# Nanobody design against a DUF982 domain-containing protein from the Rhizobium/Agrobacterium group

Target sequence: MIIQKSDRCADVVWAEPVMIQLRQGEPEKISGPLQALNCLAQRWPEAEGEQYWKAKKLCMAALGERIPCAGVRDAFVAAAAEAHMLVTRN

Starting nanobody, numbered sequentially along the chain: QVQLVESGGGLVQAEGSLRLSCLVSGDVNFYLYAGWYRQAPGKQREFVARINLFGEIEYADSVRGRFTISKDNSKKTLYLQMGSLQPEDTAVYYCRLRGRRDYWGQGTQVTVSS

All structures and binding outcomes here were computed, not measured, and reflect a model's prediction of each variant's interface.

## CDR2 and the base of CDR3

Round 1 made the binder mutation Asn52→His, which scored far below the starting design. Asn52 had rested against target Met60, and the variant could not be placed on the target with confidence. The larger ring may have fitted poorly there.

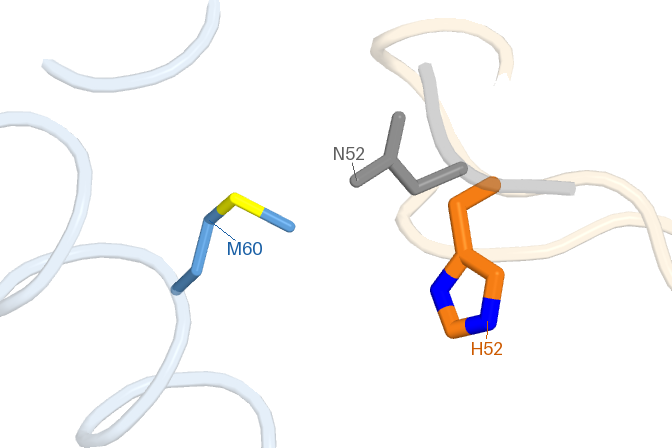
Asn52→His beside target Met60, with the old side chain in gray, the new one in orange and target residues in blue. In every panel, a dashed line is a polar contact in that particular model; the description keeps to bonds found in a majority of the models.

Round 2 paired Leu53→Phe with Phe54→Tyr in CDR2 and was predicted to bind much more weakly than the starting design. The original residues had together covered target Leu37, Leu40, Ala41, Lys56 and Met60, a largely nonpolar helical patch. No reliable pose emerged, and either the extra bulk or the added hydroxyl could have been responsible.

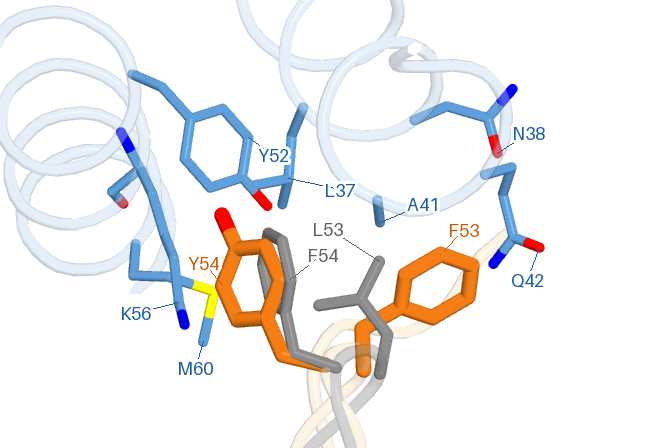
Leu53→Phe and Phe54→Tyr near target Leu37, Ala41, Lys56 and Met60, with the variant laid onto the earlier pose.

In round 3, Arg98→Pro in CDR3 was computed to be strongly unfavorable, so the starting design stayed in place. Arg98 had only grazed target Gly64, yet the variant's placement became uncertain. Proline restricts the backbone and may have distorted the loop.

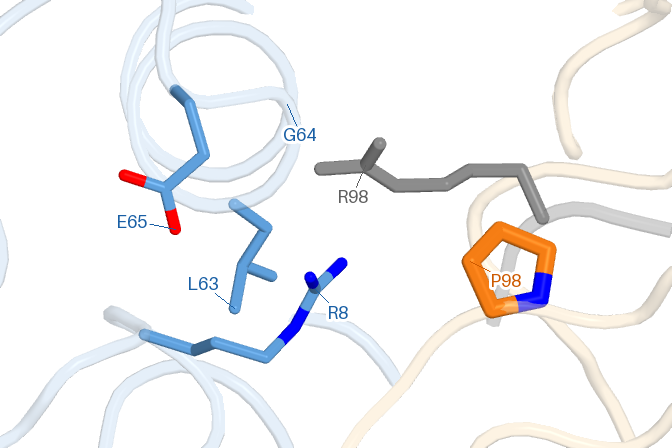
Arg98→Pro near target Arg8, Leu63, Gly64 and Glu65.

## CDR1 and the neighboring loops

Round 4 combined Phe30→Ser in CDR1 with Leu53→Val and scored above the starting design. Ser30 still lay against target Leu34 and Asn38, while Val53 kept target Leu37 and Ala41 but no longer reached Met60. Binder Tyr31 gained a backbone hydrogen bond to target Asn38, and binder Arg98 formed a salt bridge with target Glu65. Smaller side chains may have let the loops settle closer, though neither mutation was tested alone. Both were carried forward in the best design so far.

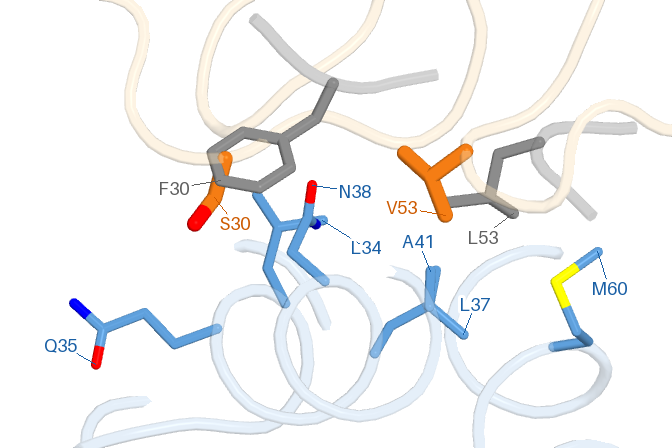
Phe30→Ser and Leu53→Val near target Leu34, Leu37, Asn38, Ala41 and Met60.

Round 5 rewrote CDR1 with Ser30→Asp, Tyr31→Phe, Leu32→Ala and Tyr33→Leu, and predicted binding fell far below that of the best design so far. The model found no dependable pose. Alanine would offer less surface than Leu32 had to target Met60 and Leu63, and aspartate would put a charge near target Leu34, but the four effects could not be separated.

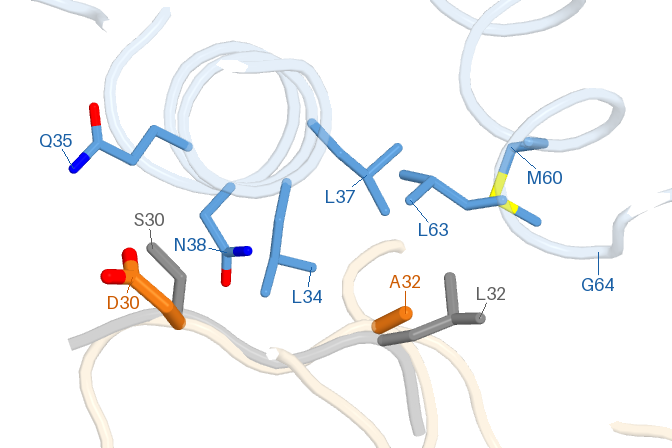
Ser30→Asp and Leu32→Ala near target Leu34, Asn38, Met60 and Leu63.

Round 6 introduced Ser30→Phe, Tyr31→Phe, Gly99→Arg and Arg101→Gly, a set that was computed to be unfavorable and was dropped. Phe30 touched the same target residues as serine, Leu34 and Asn38, but binder position 31 lost its hydrogen bond to Asn38. In CDR3, Arg99 and Gly101 merely brushed target Ala10 and Arg8, respectively. The lost bond may have outweighed a new contact between binder Tyr33 and target Met60.

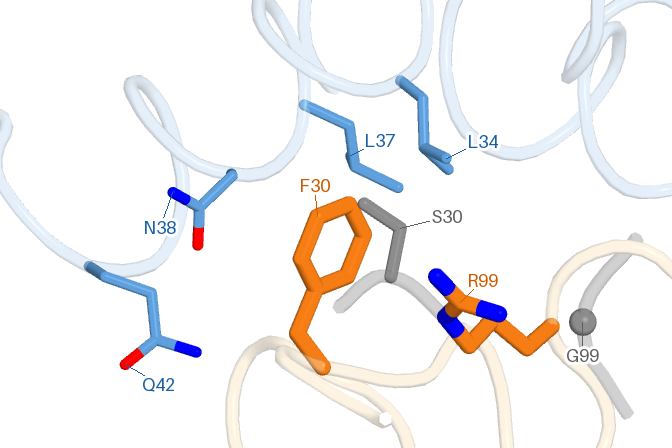
Ser30→Phe and Gly99→Arg with target Leu34, Leu37, Asn38 and Gln42, the old binder laid onto the new pose.

## CDR3 and the contact at target Asn38

Round 7 tested Arg98→Tyr alone, and it scored far below the best design so far. Arg98 had bonded to target Glu65 and the backbone of Leu63, while sitting close to the like charge of target Arg8. Tyrosine found no steady partner. Binder Ser30 and Tyr31 also lost their hold on target Leu34 and Asn38, suggesting that the disturbance spread to CDR1.

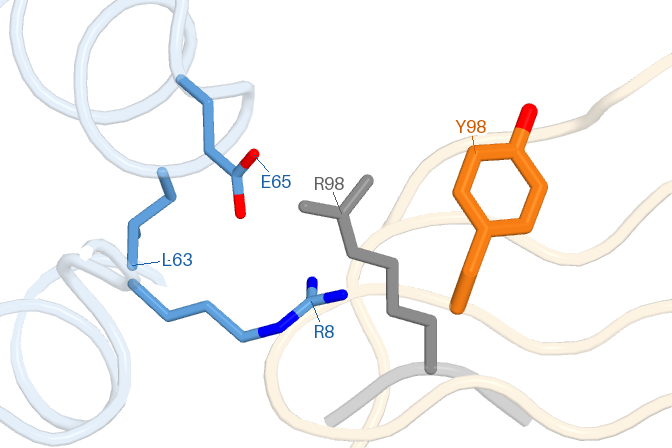
Arg98→Tyr near target Arg8, Leu63 and Glu65.

With Tyr31→Ala in round 8, the binder was predicted to bind more weakly, and tyrosine was retained. The hydrogen bond to target Asn38 faded to a marginal contact, although binder Arg100 gained one to the backbone of target Ala10. Since the lost bond came from the binder's backbone, the tyrosine side chain probably helped indirectly by positioning the loop.

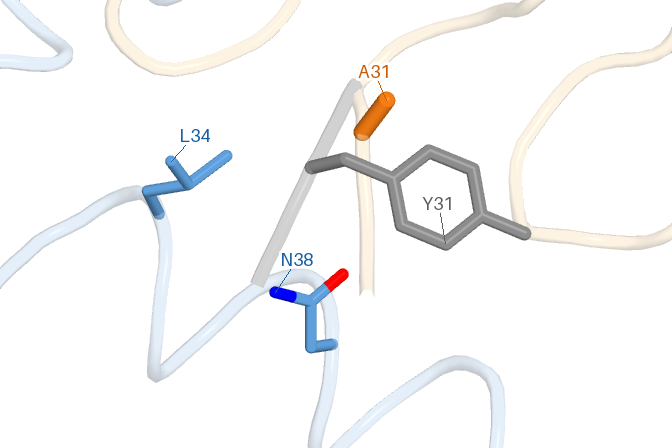
Tyr31→Ala near target Leu34 and Asn38.

Round 9 brought together Ser30→Arg, Arg98→Lys, Gly99→Leu and Arg100→Asn, which scored far below the best design so far. Gly99 had skimmed target Arg8, Ala10 and Leu34, and Arg100 had lain against Leu34 with a backbone hydrogen bond to Arg8. The variant had no trustworthy pose. Crowding at positions 30 or 99 was plausible, but no single cause was isolated.

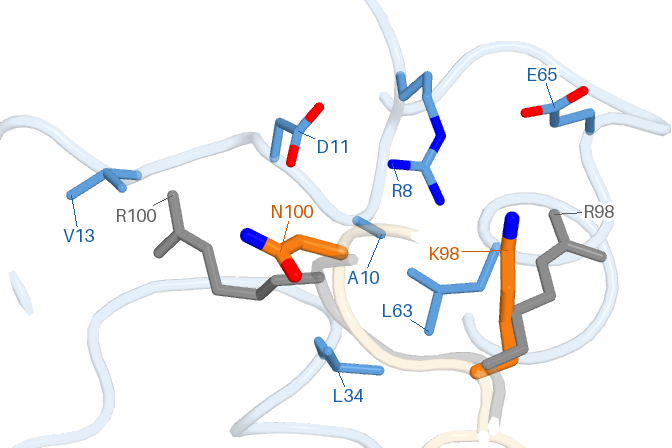
Arg98→Lys and Arg100→Asn near target Arg8, Asp11, Leu34 and Glu65, with the variant laid onto the earlier pose.

## Around target Leu37, Met60 and Leu63

Round 10 coupled Tyr31→Thr with Asn52→Trp and was computed to be unfavorable against the best design so far. Where Asn52 had barely reached target Met60, tryptophan spread across target Leu37, Met60, Leu63 and Gly64. The pose shifted, bringing binder Tyr33 and Arg50 onto target Gly64. Meanwhile, binder positions 30 and 31 left target Leu34 and Asn38, and Val53 left target Leu37. The new contacts apparently did not make up for those displaced.

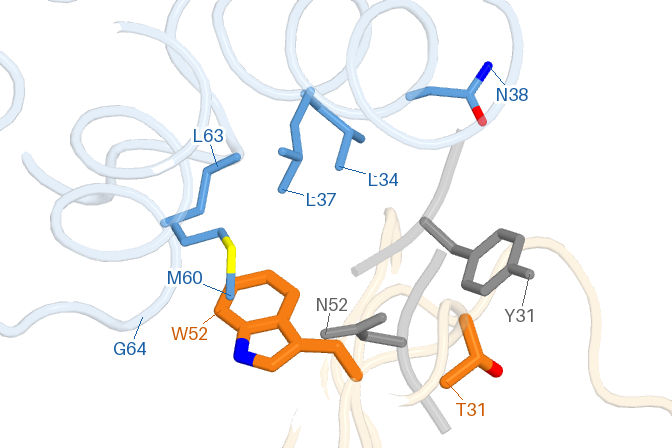
Tyr31→Thr and Asn52→Trp near target Leu37, Asn38, Met60, Leu63 and Gly64.

Arg98→Leu, in round 11, scored about level with the best design so far and was not adopted. Leucine gave up the bonds to target Leu63 and Glu65 and only grazed target Arg8. Relief of the repulsion from Arg8 may have offset that loss. The salt bridge thus looked dispensable, and its loss alone could not explain round 7.

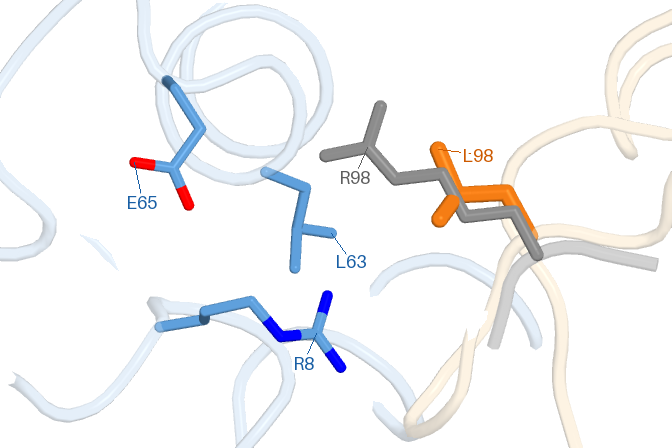
Arg98→Leu near target Arg8, Leu63 and Glu65.

Round 12 joined Ser30→Asn to Val53→Phe and was predicted to bind far more weakly than the best design so far. Ser30 had contacted target Leu34 and Asn38, and Val53 target Leu37 and Ala41, but the variant could not be positioned reliably. Phenylalanine at 53 had also appeared in round 2, hinting that a ring was too large there.

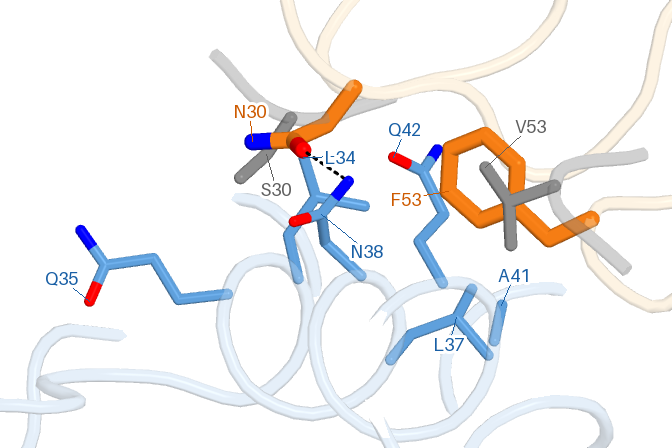
Ser30→Asn and Val53→Phe near target Leu34, Leu37, Asn38 and Ala41.

Round 13 made the single mutation Leu32→Ile, which was predicted to bind more tightly and became the best design so far. Isoleucine kept leucine's contacts with target Met60 and Leu63 and added target Leu37. The two side chains are equal in size, so branching nearer the backbone probably suited this nonpolar surface better.

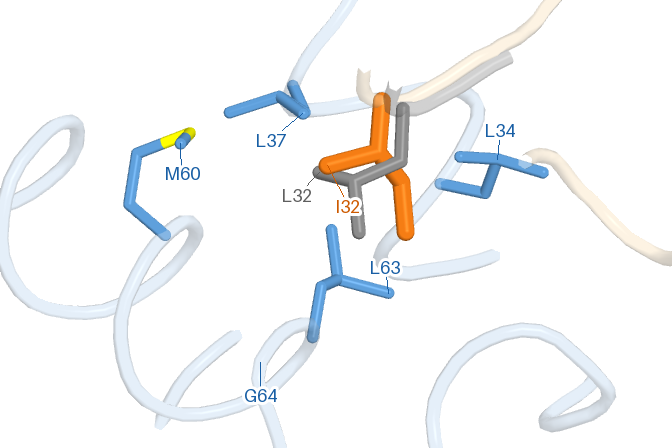
Leu32→Ile among target Leu37, Met60 and Leu63.

In round 14, Ser30→Ile, Tyr31→Ser, Val53→Tyr and Phe54→Tyr together scored far below the Ile32 design and were discarded. The original residues had lined the target from Leu34 to Ala41, with Phe54 also reaching target Lys56 and Met60. The variant's pose was unresolved. As in round 2, a ring at 53 came with a hydroxyl at 54, though the CDR1 mutations could also have contributed.

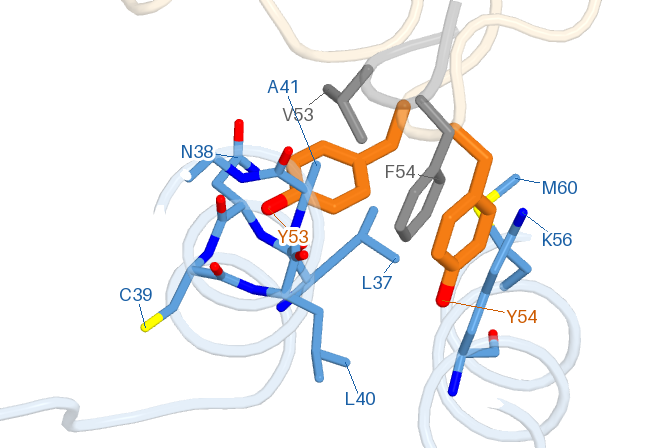
Val53→Tyr and Phe54→Tyr near target Leu37, Leu40, Ala41 and Met60, with the variant laid onto the earlier pose.

## CDR1 and the loop at target Arg8

Round 15 applied Asn29→Pro, Ser30→Asn, Ala34→Met and Arg98→Tyr. The set was computed to be favorable, and all four entered the best design so far. In the Ile32 design, Arg98 had sat near target Arg8 without its earlier bonds, and tyrosine replaced that like-charge pairing with a hydrogen bond. Asn30 stayed against target Leu34 and Asn38, and binder Val53 gained target Gln42. Binder Pro29 and Met34 made no steady target contact but may have shaped CDR1. No one mutation could be credited, and the contrast with round 7 suggested that tyrosine's effect depended on the surrounding residues.

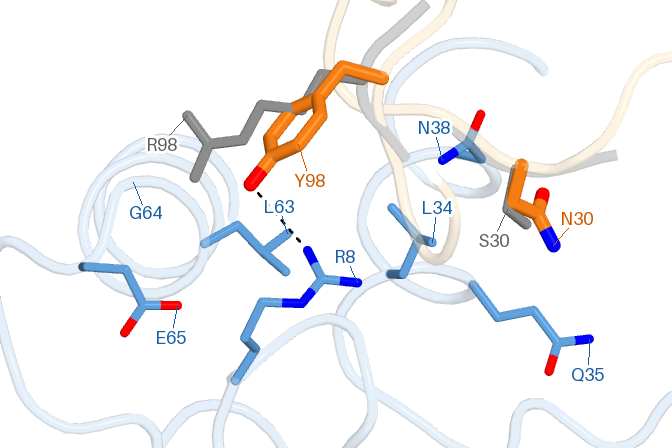
Ser30→Asn and Arg98→Tyr near target Arg8, Leu34 and Asn38.

Round 16 tried Arg101→Asn, which left predicted binding essentially unchanged and was not kept. Arg101 had only brushed target Arg8 and asparagine made no lasting contact, consistent with a peripheral position.

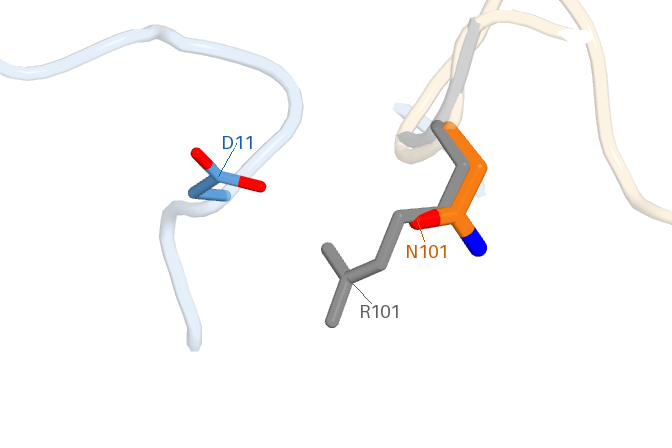
Arg101→Asn near target Asp11.

## The whole interface

The best design overall came from round 15. It scored far above the start and had a confidently predicted interface, carrying Asn29→Pro, Phe30→Asn, Leu32→Ile, Ala34→Met, Leu53→Val and Arg98→Tyr.

Final sequence: QVQLVESGGGLVQAEGSLRLSCLVSGDVPNYIYMGWYRQAPGKQREFVARINVFGEIEYADSVRGRFTISKDNSKKTLYLQMGSLQPEDTAVYYCRLYGRRDYWGQGTQVTVSS

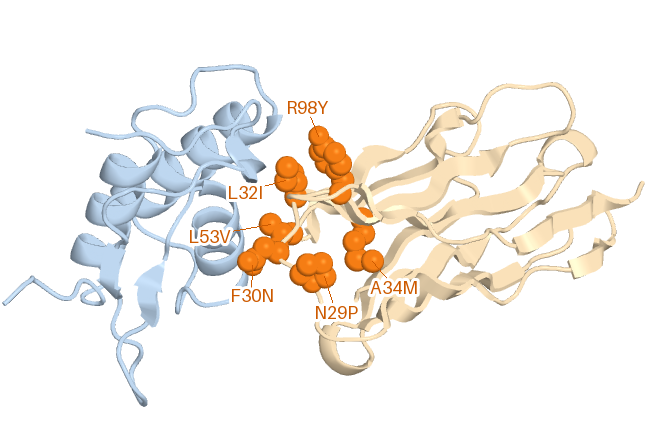
The final complex, with the target in pale blue, the binder in pale orange and side chains that differ from the start as orange spheres.

## What the target wants from a binder

The predictions favored closely fitted nonpolar side chains on the target's helical patch. Binder Ile32 covered target Leu37 and Leu63, Val53 lay along Leu37, Asn38, Ala41 and Gln42, and Phe54 spanned Leu37, Leu40, Ala41, Lys56 and Met60. Beside them, binder Asn52 touched target Met60, and binder Glu56 formed a salt bridge with target Lys56.

At target Asn38, the favored designs had a small polar residue at binder position 30 and tyrosine at 31, whose backbone made the hydrogen bond. Target Arg8 was met by hydrogen bonds from binder Tyr98 and the backbones of Gly99 and Arg100, although Tyr98 scored well only alongside the later CDR1 mutations.

The predictions argued against histidine at binder position 52, alanine at 31 and proline at 98. Rings at 53, tyrosine at 54, tryptophan at 52 and larger residues at 99 also appeared only in lower-scoring variants, but always with other mutations, so the case against each was less certain.